# A nanobody against Alteribacillus thioredoxin, variant by variant

The starting design is a 121-residue nanobody that sits across a helical face of Alteribacillus thioredoxin, with CDR3 running along a neighbouring strand. All structures and binding effects here are computed, so however plausible, they remain unmeasured predictions.

Target sequence: MENETSILLFSKEENLYEEKPYYQALLHLNKQCGNEEMNIKIVSANNNDLVKYLGIKTFPSLYVMEGKNMQSVYEGEADSFNIETFLKKNIRCEKGKEMND

Starting design: QVQLVESGGGSVQAGGSLRLSCAASGVTFRLIIMGWFRQAPGKQREFVAAIYAKIGISYYADSVKGRFTITRDNAKNTMYLQMDSLKPEDTAVYYCNAMVPDAGGNLKFYWGQGTQVTVSS

Folding the sequences together gives this model.
Amino acid sequence: MENETSILLFSKEENLYEEKPYYQALLHLNKQCGNEEMNIKIVSANNNDLVKYLGIKTFPSLYVMEGKNMQSVYEGEADSFNIETFLKKNIRCEKGKEMND
Amino acid sequence: QVQLVESGGGSVQAGGSLRLSCAASGVTFRLIIMGWFRQAPGKQREFVAAIYAKIGISYYADSVKGRFTITRDNAKNTMYLQMDSLKPEDTAVYYCNAMVPDAGGNLKFYWGQGTQVTVSS
């Protein structure tokens, strides 16, 4: 658990249209990796202590965590290809071969 | 527990239409995306279309834009894929998919068992 990779999507509900490419990329990552390889959590901007603790100022943004340690951050263009590329570089999934069955 | 059940598959000649349905049970207000993927024999599963449940915005693979329309009935938690101007290359097993957070905000992904679509020339 402490060294487990997780993905945090920092989200504002009023910006759902702008968040579309992020969810699109996460859907495609799940197709490749399956549920067991991904721990993805949505963290809401409203009244969230984690947002304040990490100083999150860009919404949406993706954080790849190893336990409690931040490994990488995506705050770039809202483009699903770029987000998928970021995720592929930073997330290792071994179950992708089984999903291609 | 979330379950997805596809229906509406079948055989049709090129140029024809089919309407697929995906009924979701065990989910009500937390559904983020419902979508369709397809897999033709010998090929990898590919994205077809998806709809964002809360705001009703949809997106499509380039290969189906203008021919397929995804809609959702929020009251029934049922998603539909209207497939018009069908081509033989649309032949595949079509899989319904749903993205659903749990109470802690952890995203879970669910898949149906698939429904066959066959388009003959």
């Amino acid at each position: 658990m402490e060294n487990e990779t997780s993905i945090l999507l920092f989200s504002k509900e009023e910006n759902l249209y702008e968040e579309k490419p992020y969810y699109q990329a996460l859907l495609h990552l799940n197709k490749q990796c399956g549920n067991e390889e991904m721990n993805i959590k949505i963290v809401s901007a409203n009244n969230n202590d984690l947002v304040k603790y990490l100083g999150i100022k860009t919404f949406p943004s993706l954080y790849v965590m190893e336990g409690k340690n931040m490994q990488s951050v995506y705050e770039g263009e809202a483009d699903s290809f770029n987000i998928e590329t970021f995720l592929k570089k930073n997330i290792r999934c071994e179950k992708g071969k089984e999903m291609n069955d | 527990q979330v379950q997805l059940v596809e229906s509406g598959g079948g055989s049709v000649q090129a140029g024809g239409s089919l309407r697929l349905s995906c009924a979701a049970s065990g989910v009500t207000f937390r559904l983020i995306i419902m979508g369709w993927f397809r897999q033709a024999p010998g090929k990898q599963r590919e994205f077809v279309a998806a709809i964002y449940a809360k705001i009703g915005i949809s997106y499509y693979a380039d290969s189906v834009k203008g021919r397929f329309t995804i809609t959702r009935d929020n009251a029934k938690n049922t998603m539909y894929l209207q497939m018009d101007s069908l081509k033989p290359e649309d032949t595949a097993v079509y899989y319904c998919n749903a993205m659903v957070p749990d109470a802690g905000g952890n995203l879970k992904f669910y898949w149906g068992q698939g429904t066959q679509v066959t388009v003959s020339s």

Numbering is sequential along each chain and follows no antibody scheme. CDR2 covers target L16, Y17, K20, Y23 and Q24, while CDR1 residues I32 and I33 lean on target Y23. In CDR3, M99 and F109 share a hydrophobic patch around target L26 and L27, and G105 and L107 form backbone hydrogen bonds with target I42 and I40. The framework reaches target L27, H28 and K31. Each variant is built on the incumbent, the best design so far, and compared with it.

## 1. P101L

P101L in CDR3 is predicted to be beneficial. The proline has no steady target contact, whereas leucine reaches target I42, probably extending the hydrophobic interface. Binder L107 also gains packing against target Y23, and binder R45 against target K31. This variant becomes the incumbent.

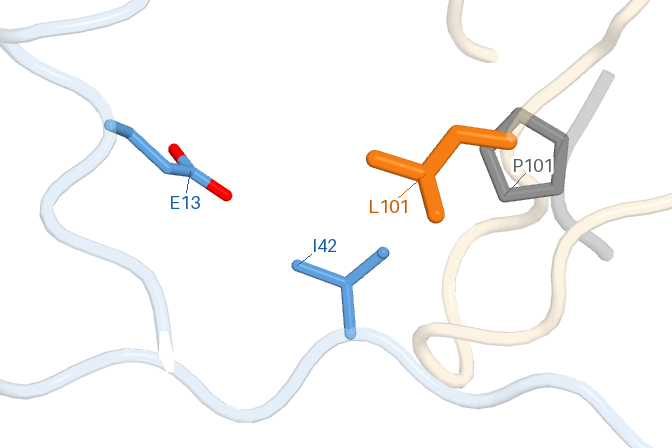
P101L beside target E13 and I42, with the old side chain gray, the new one orange and target residues blue. These views use one predicted model apiece and draw its polar contacts as dashes; only those that persist from model to model count as bonds in the text.

## 2. G105E

G105E in CDR3 underperforms badly in silico and is dropped. The backbone hydrogen bond to target I42 survives, so the contacts do not explain the loss. An uncompensated negative charge is one possible cause.

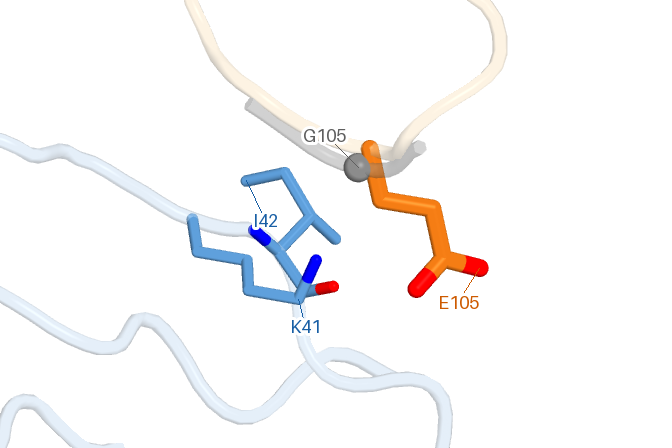
G105E with target K41 and I42.

## 3. Y52F

Y52F in CDR2 is predicted to stabilize the complex. Removing the hydroxyl costs a hydrogen bond to the backbone of target K20, but the ring now rests against L16, Y23 and Q24 as well as K20. Broader packing appears to outweigh both that bond and a lost contact between binder F109 and target M38. F52 is carried forward.

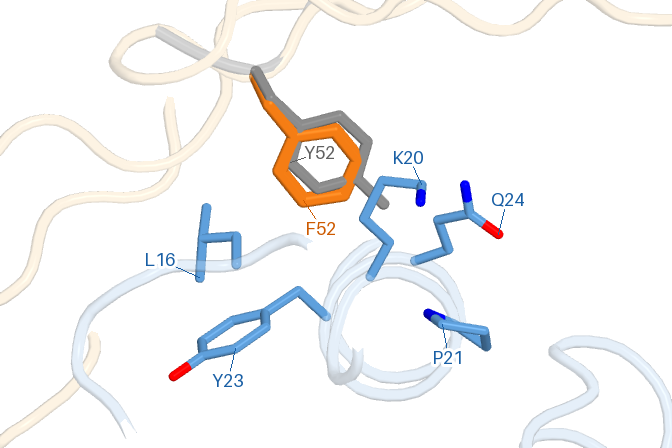
Y52F among target L16, K20, P21, Y23 and Q24.

## 4. I33L

I33L in CDR1 is predicted to be neutral. Isoleucine lies against target Y23, while leucine only grazes target L27. Other binder residues also cover Y23, which may soften the loss. I33 stays.

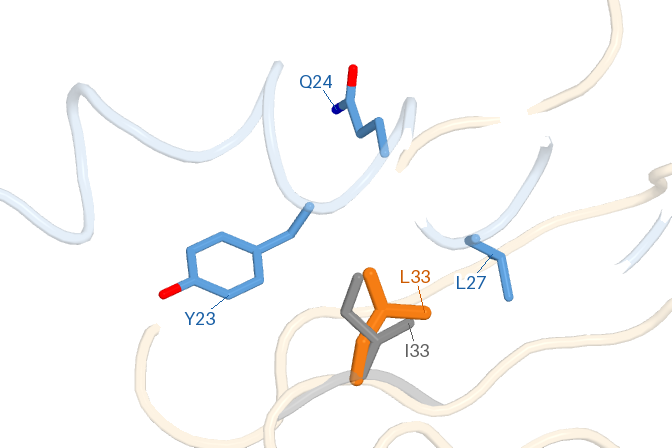
I33L with target Y23, Q24 and L27.

## 5. G105N

G105N performs on a par with the incumbent in silico. Asparagine keeps the backbone pairing with target I42 and adds a hydrogen bond to that residue's backbone. The new bond may merely repay the cost of taking the amide out of water, and glycine is retained.

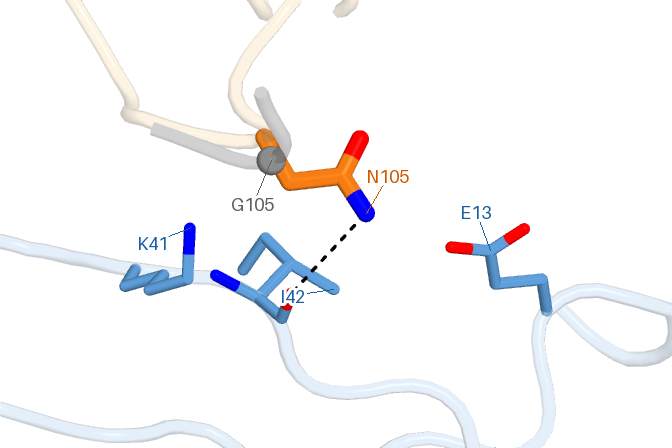
G105N near target E13, K41 and I42.

## 6. N106Q

For N106Q in CDR3, the predicted effect is neutral. The longer amide trades a hydrogen bond to target K41 for bonds to target N39 and the I40 backbone. The exchange seems even, and N106 remains.

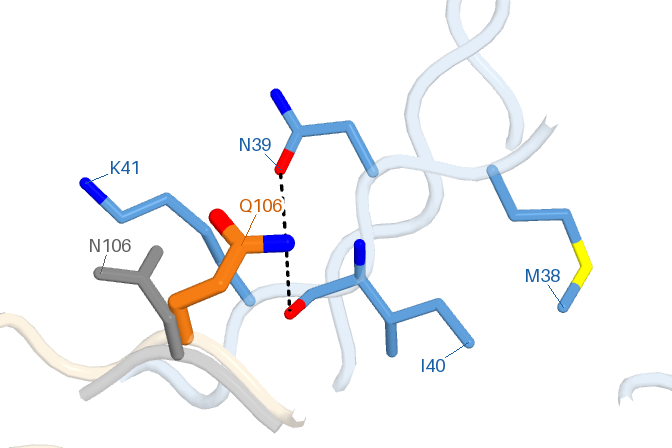
N106Q alongside target M38, N39, I40 and K41.

## 7. F109V

F109V in CDR3 is predicted to be strongly deleterious. Phenylalanine spans target L26, L27, N30 and I40; with valine, the binder cannot be placed reliably on the target. Valine is probably too short to fill this patch, and F109 stays.

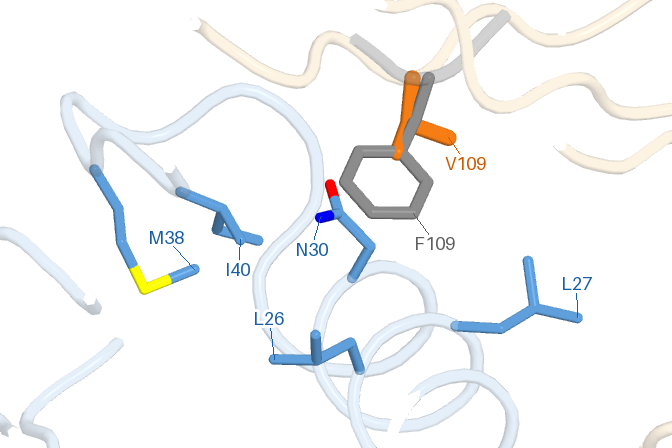
F109V with target L26, L27, N30, M38 and I40.

## 8. M99F

M99F in the binder's CDR3 is predicted to destabilize the complex severely. Methionine fits against target Y23, L26 and L27, but the variant yields no trustworthy binding geometry. A rigid ring may not fit where a flexible chain does, although both are hydrophobic. Methionine is kept.

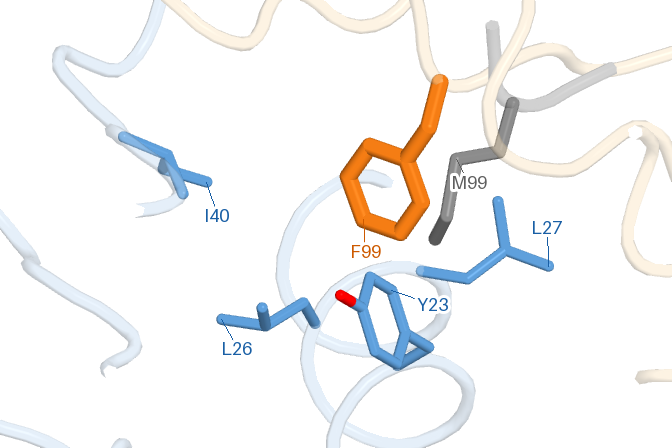
Binder M99F with target Y23, L26, L27 and I40.

## 9. G105L

G105L leaves predicted binding about unchanged and is not adopted. Leucine preserves the backbone bond to target I42 and adds side-chain packing there. Since both leucine and asparagine are tolerated, glutamate's penalty more likely reflects charge than bulk.

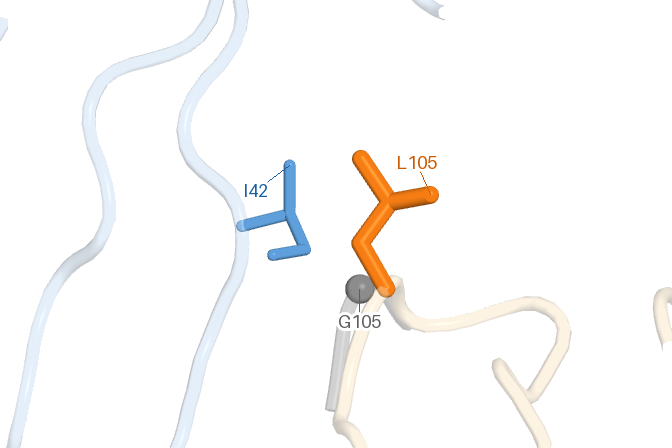
G105L beside target I42.

## 10. I57T

I57T in CDR2 is neutral in silico. Threonine still touches target K20 but gives up Y17. Elsewhere, binder I55 loses target L16 and binder I33 gains target L27. These shifts may offset one another, and the incumbent stands.

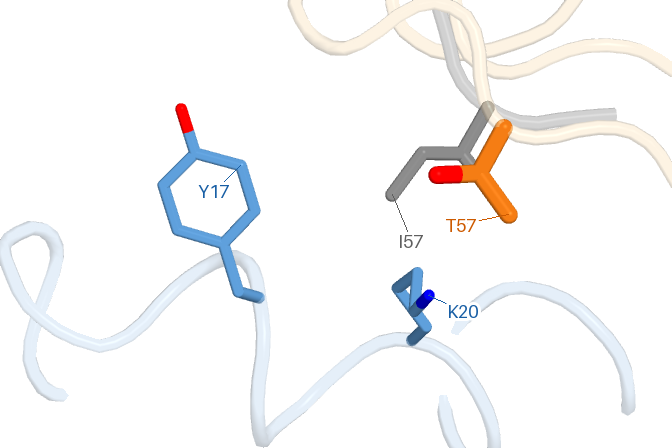
I57T with target Y17 and K20.

## 11. G104E

G104E in CDR3 makes no appreciable difference to predicted binding. Glycine's backbone hydrogen bond to target K41 disappears, and glutamate only brushes that lysine. Opposite charges nearby do not guarantee a salt bridge. G104 stays.

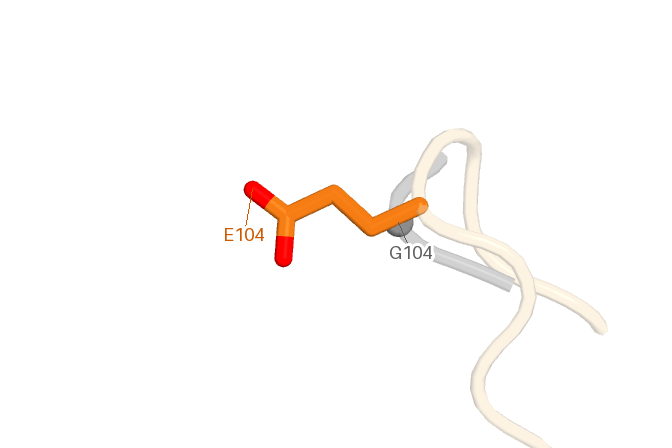
G104E, with no target residue close enough to draw.

## 12. I55V/F109R

I55V/F109R underperforms by a wide margin in silico and is discarded. In the incumbent, I55 of CDR2 meets target L16, Y17 and K20, and F109 covers the patch around target L26 and L27. The variant has no dependable placement. Putting charged arginine on that hydrophobic patch is the likelier problem, given the sensitivity seen with F109V, but the replacements are not tested separately.

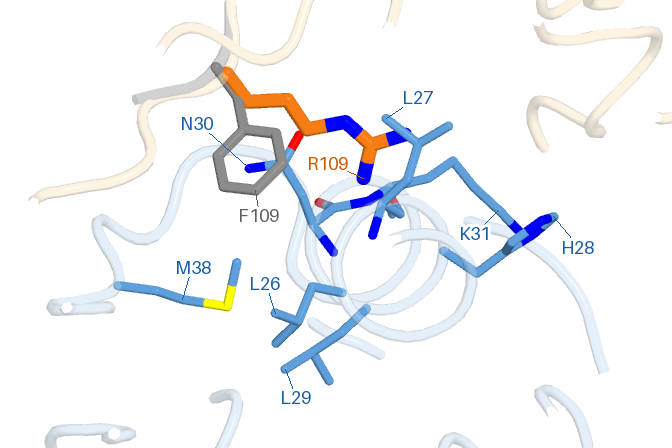
F109R, laid onto the earlier design's pose, with target L26 through K31 and M38.

## 13. S58A/A103R

S58A/A103R is predicted to be neutral. Neither binder position, 58 in CDR2 or 103 in CDR3, engages the target steadily before or after replacement, which probably explains the tolerance. Neither replacement is kept.

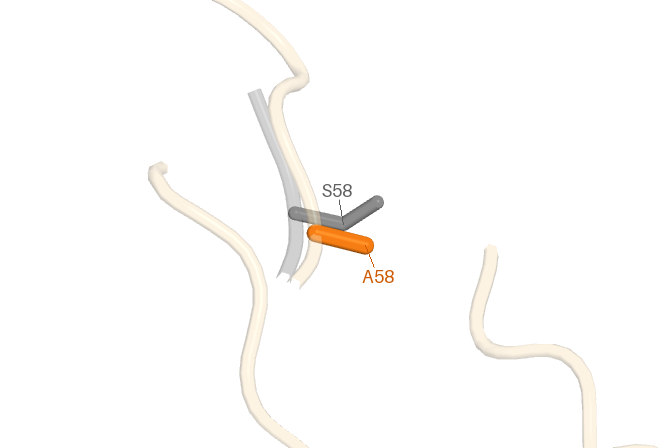
S58A, with no target residue near enough to be shown.

## 14. Y59N

Y59N in CDR2 is predicted to be highly deleterious. Tyrosine's packing against target Q24 gives way to a hydrogen bond, and binder F52 loses its own Q24 contact. The polar bond seems a poor substitute for an aromatic surface that may also help position F52. Y59 remains.

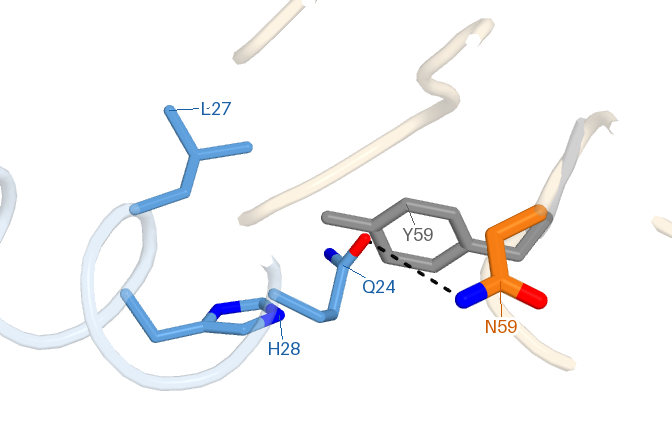
Y59N with target Q24, L27 and H28.

## 15. A53P/I57S

A53P/I57S in CDR2 outperforms the incumbent in silico and takes its place. Serine gives up target Y17 but adds a hydrogen bond to target K20 while still lying against it. Binder I33 gains target L27, and binder R45 gains the target's M99. Position 53 has no steady target contact either way, though proline may stiffen the loop. Neither replacement can be credited alone.

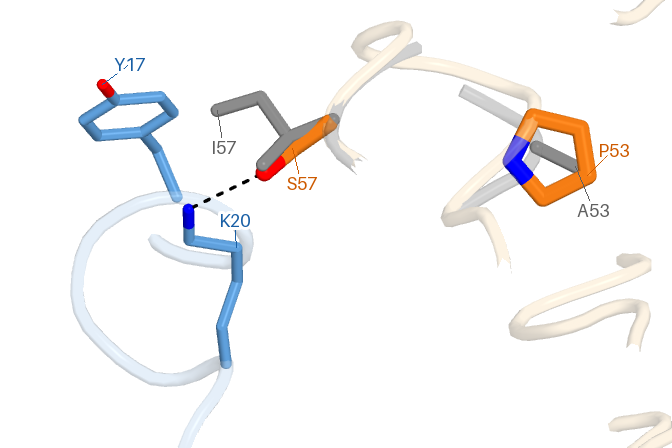
A53P and I57S with target Y17 and K20.

## 16. S57L

S57L is predicted to destabilize the complex. Leucine regains target Y17 and still touches K20, but cannot form serine's hydrogen bond. With P53 present, a small polar partner for the lysine appears more valuable than hydrophobic bulk. S57 is retained.

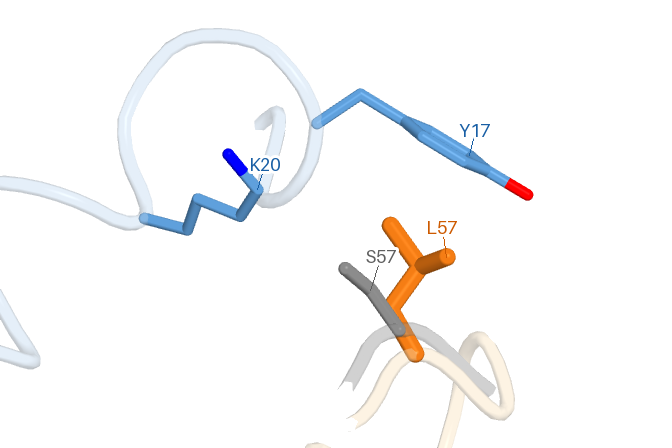
S57L with target Y17 and K20.

## 17. L101I/F109L

L101I/F109L in CDR3 roughly matches the incumbent in silico and is not adopted. I101 still meets target I42, while L109 holds target L27 and N30 but releases L26 and I40. Binder L107 shifts from target Y23 to L26, perhaps compensating. Binder R30 gains target E13, and binder R45 loses its links to target K31 and M99. In this pairing at least, leucine seems large enough for position 109.

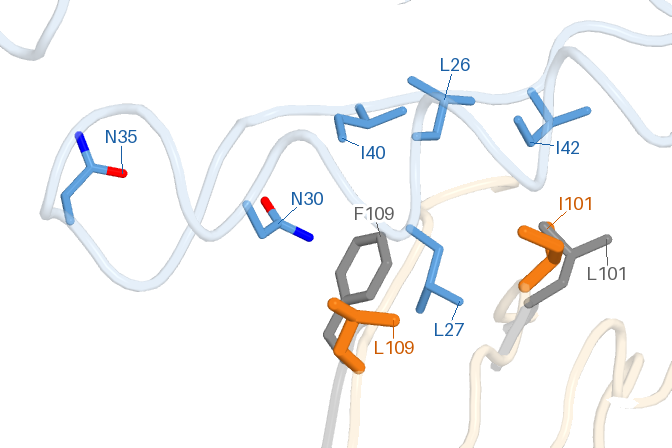
L101I and F109L with target L26, L27, N30, N35, I40 and I42.

## The best design

The best design is the incumbent from variant 15, which carries Y52F/A53P/I57S/P101L. It far outperforms the starting design in silico, and its interface is predicted with confidence.

Final sequence: QVQLVESGGGSVQAGGSLRLSCAASGVTFRLIIMGWFRQAPGKQREFVAAIFPKIGSSYYADSVKGRFTITRDNAKNTMYLQMDSLKPEDTAVYYCNAMVLDAGGNLKFYWGQGTQVTVSS

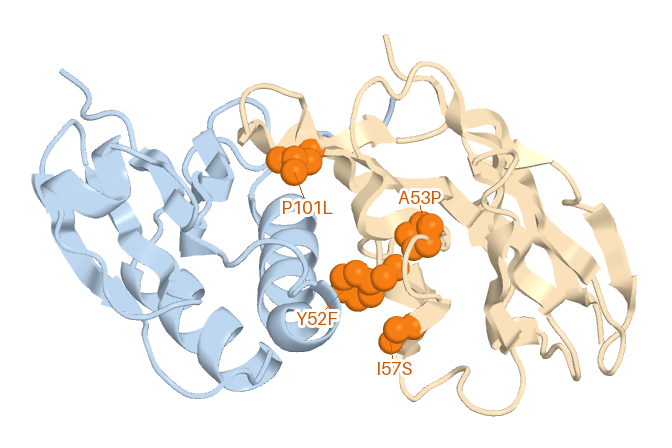
The whole final complex, with the target pale blue, the binder pale orange and side chains that differ from the start as orange spheres.

## What this target wants from a binder

The predictions favor well-fitted hydrophobic side chains over target Y23, L26 and L27: flexible methionine at binder position 99 and phenylalanine at 109, where leucine is tolerated alongside L101I. Along the target strand, they favor leucine at binder 101 against I42, with binder 105 and 107 pairing through their backbones.

In CDR2, they favor phenylalanine at 52 and tyrosine at 59 around target Q24, and serine at 57 hydrogen-bonded to target K20, accompanied by proline at 53.

The replacements predicted to harm binding are valine at 109, phenylalanine at 99, glutamate at 105, asparagine at 59, leucine for serine at 57, and the I55V/F109R pair. Extra hydrogen bonds from positions 105 and 106 bring no predicted gain, so preserving close packing on the helical face appears to matter more than adding polar contacts along the strand.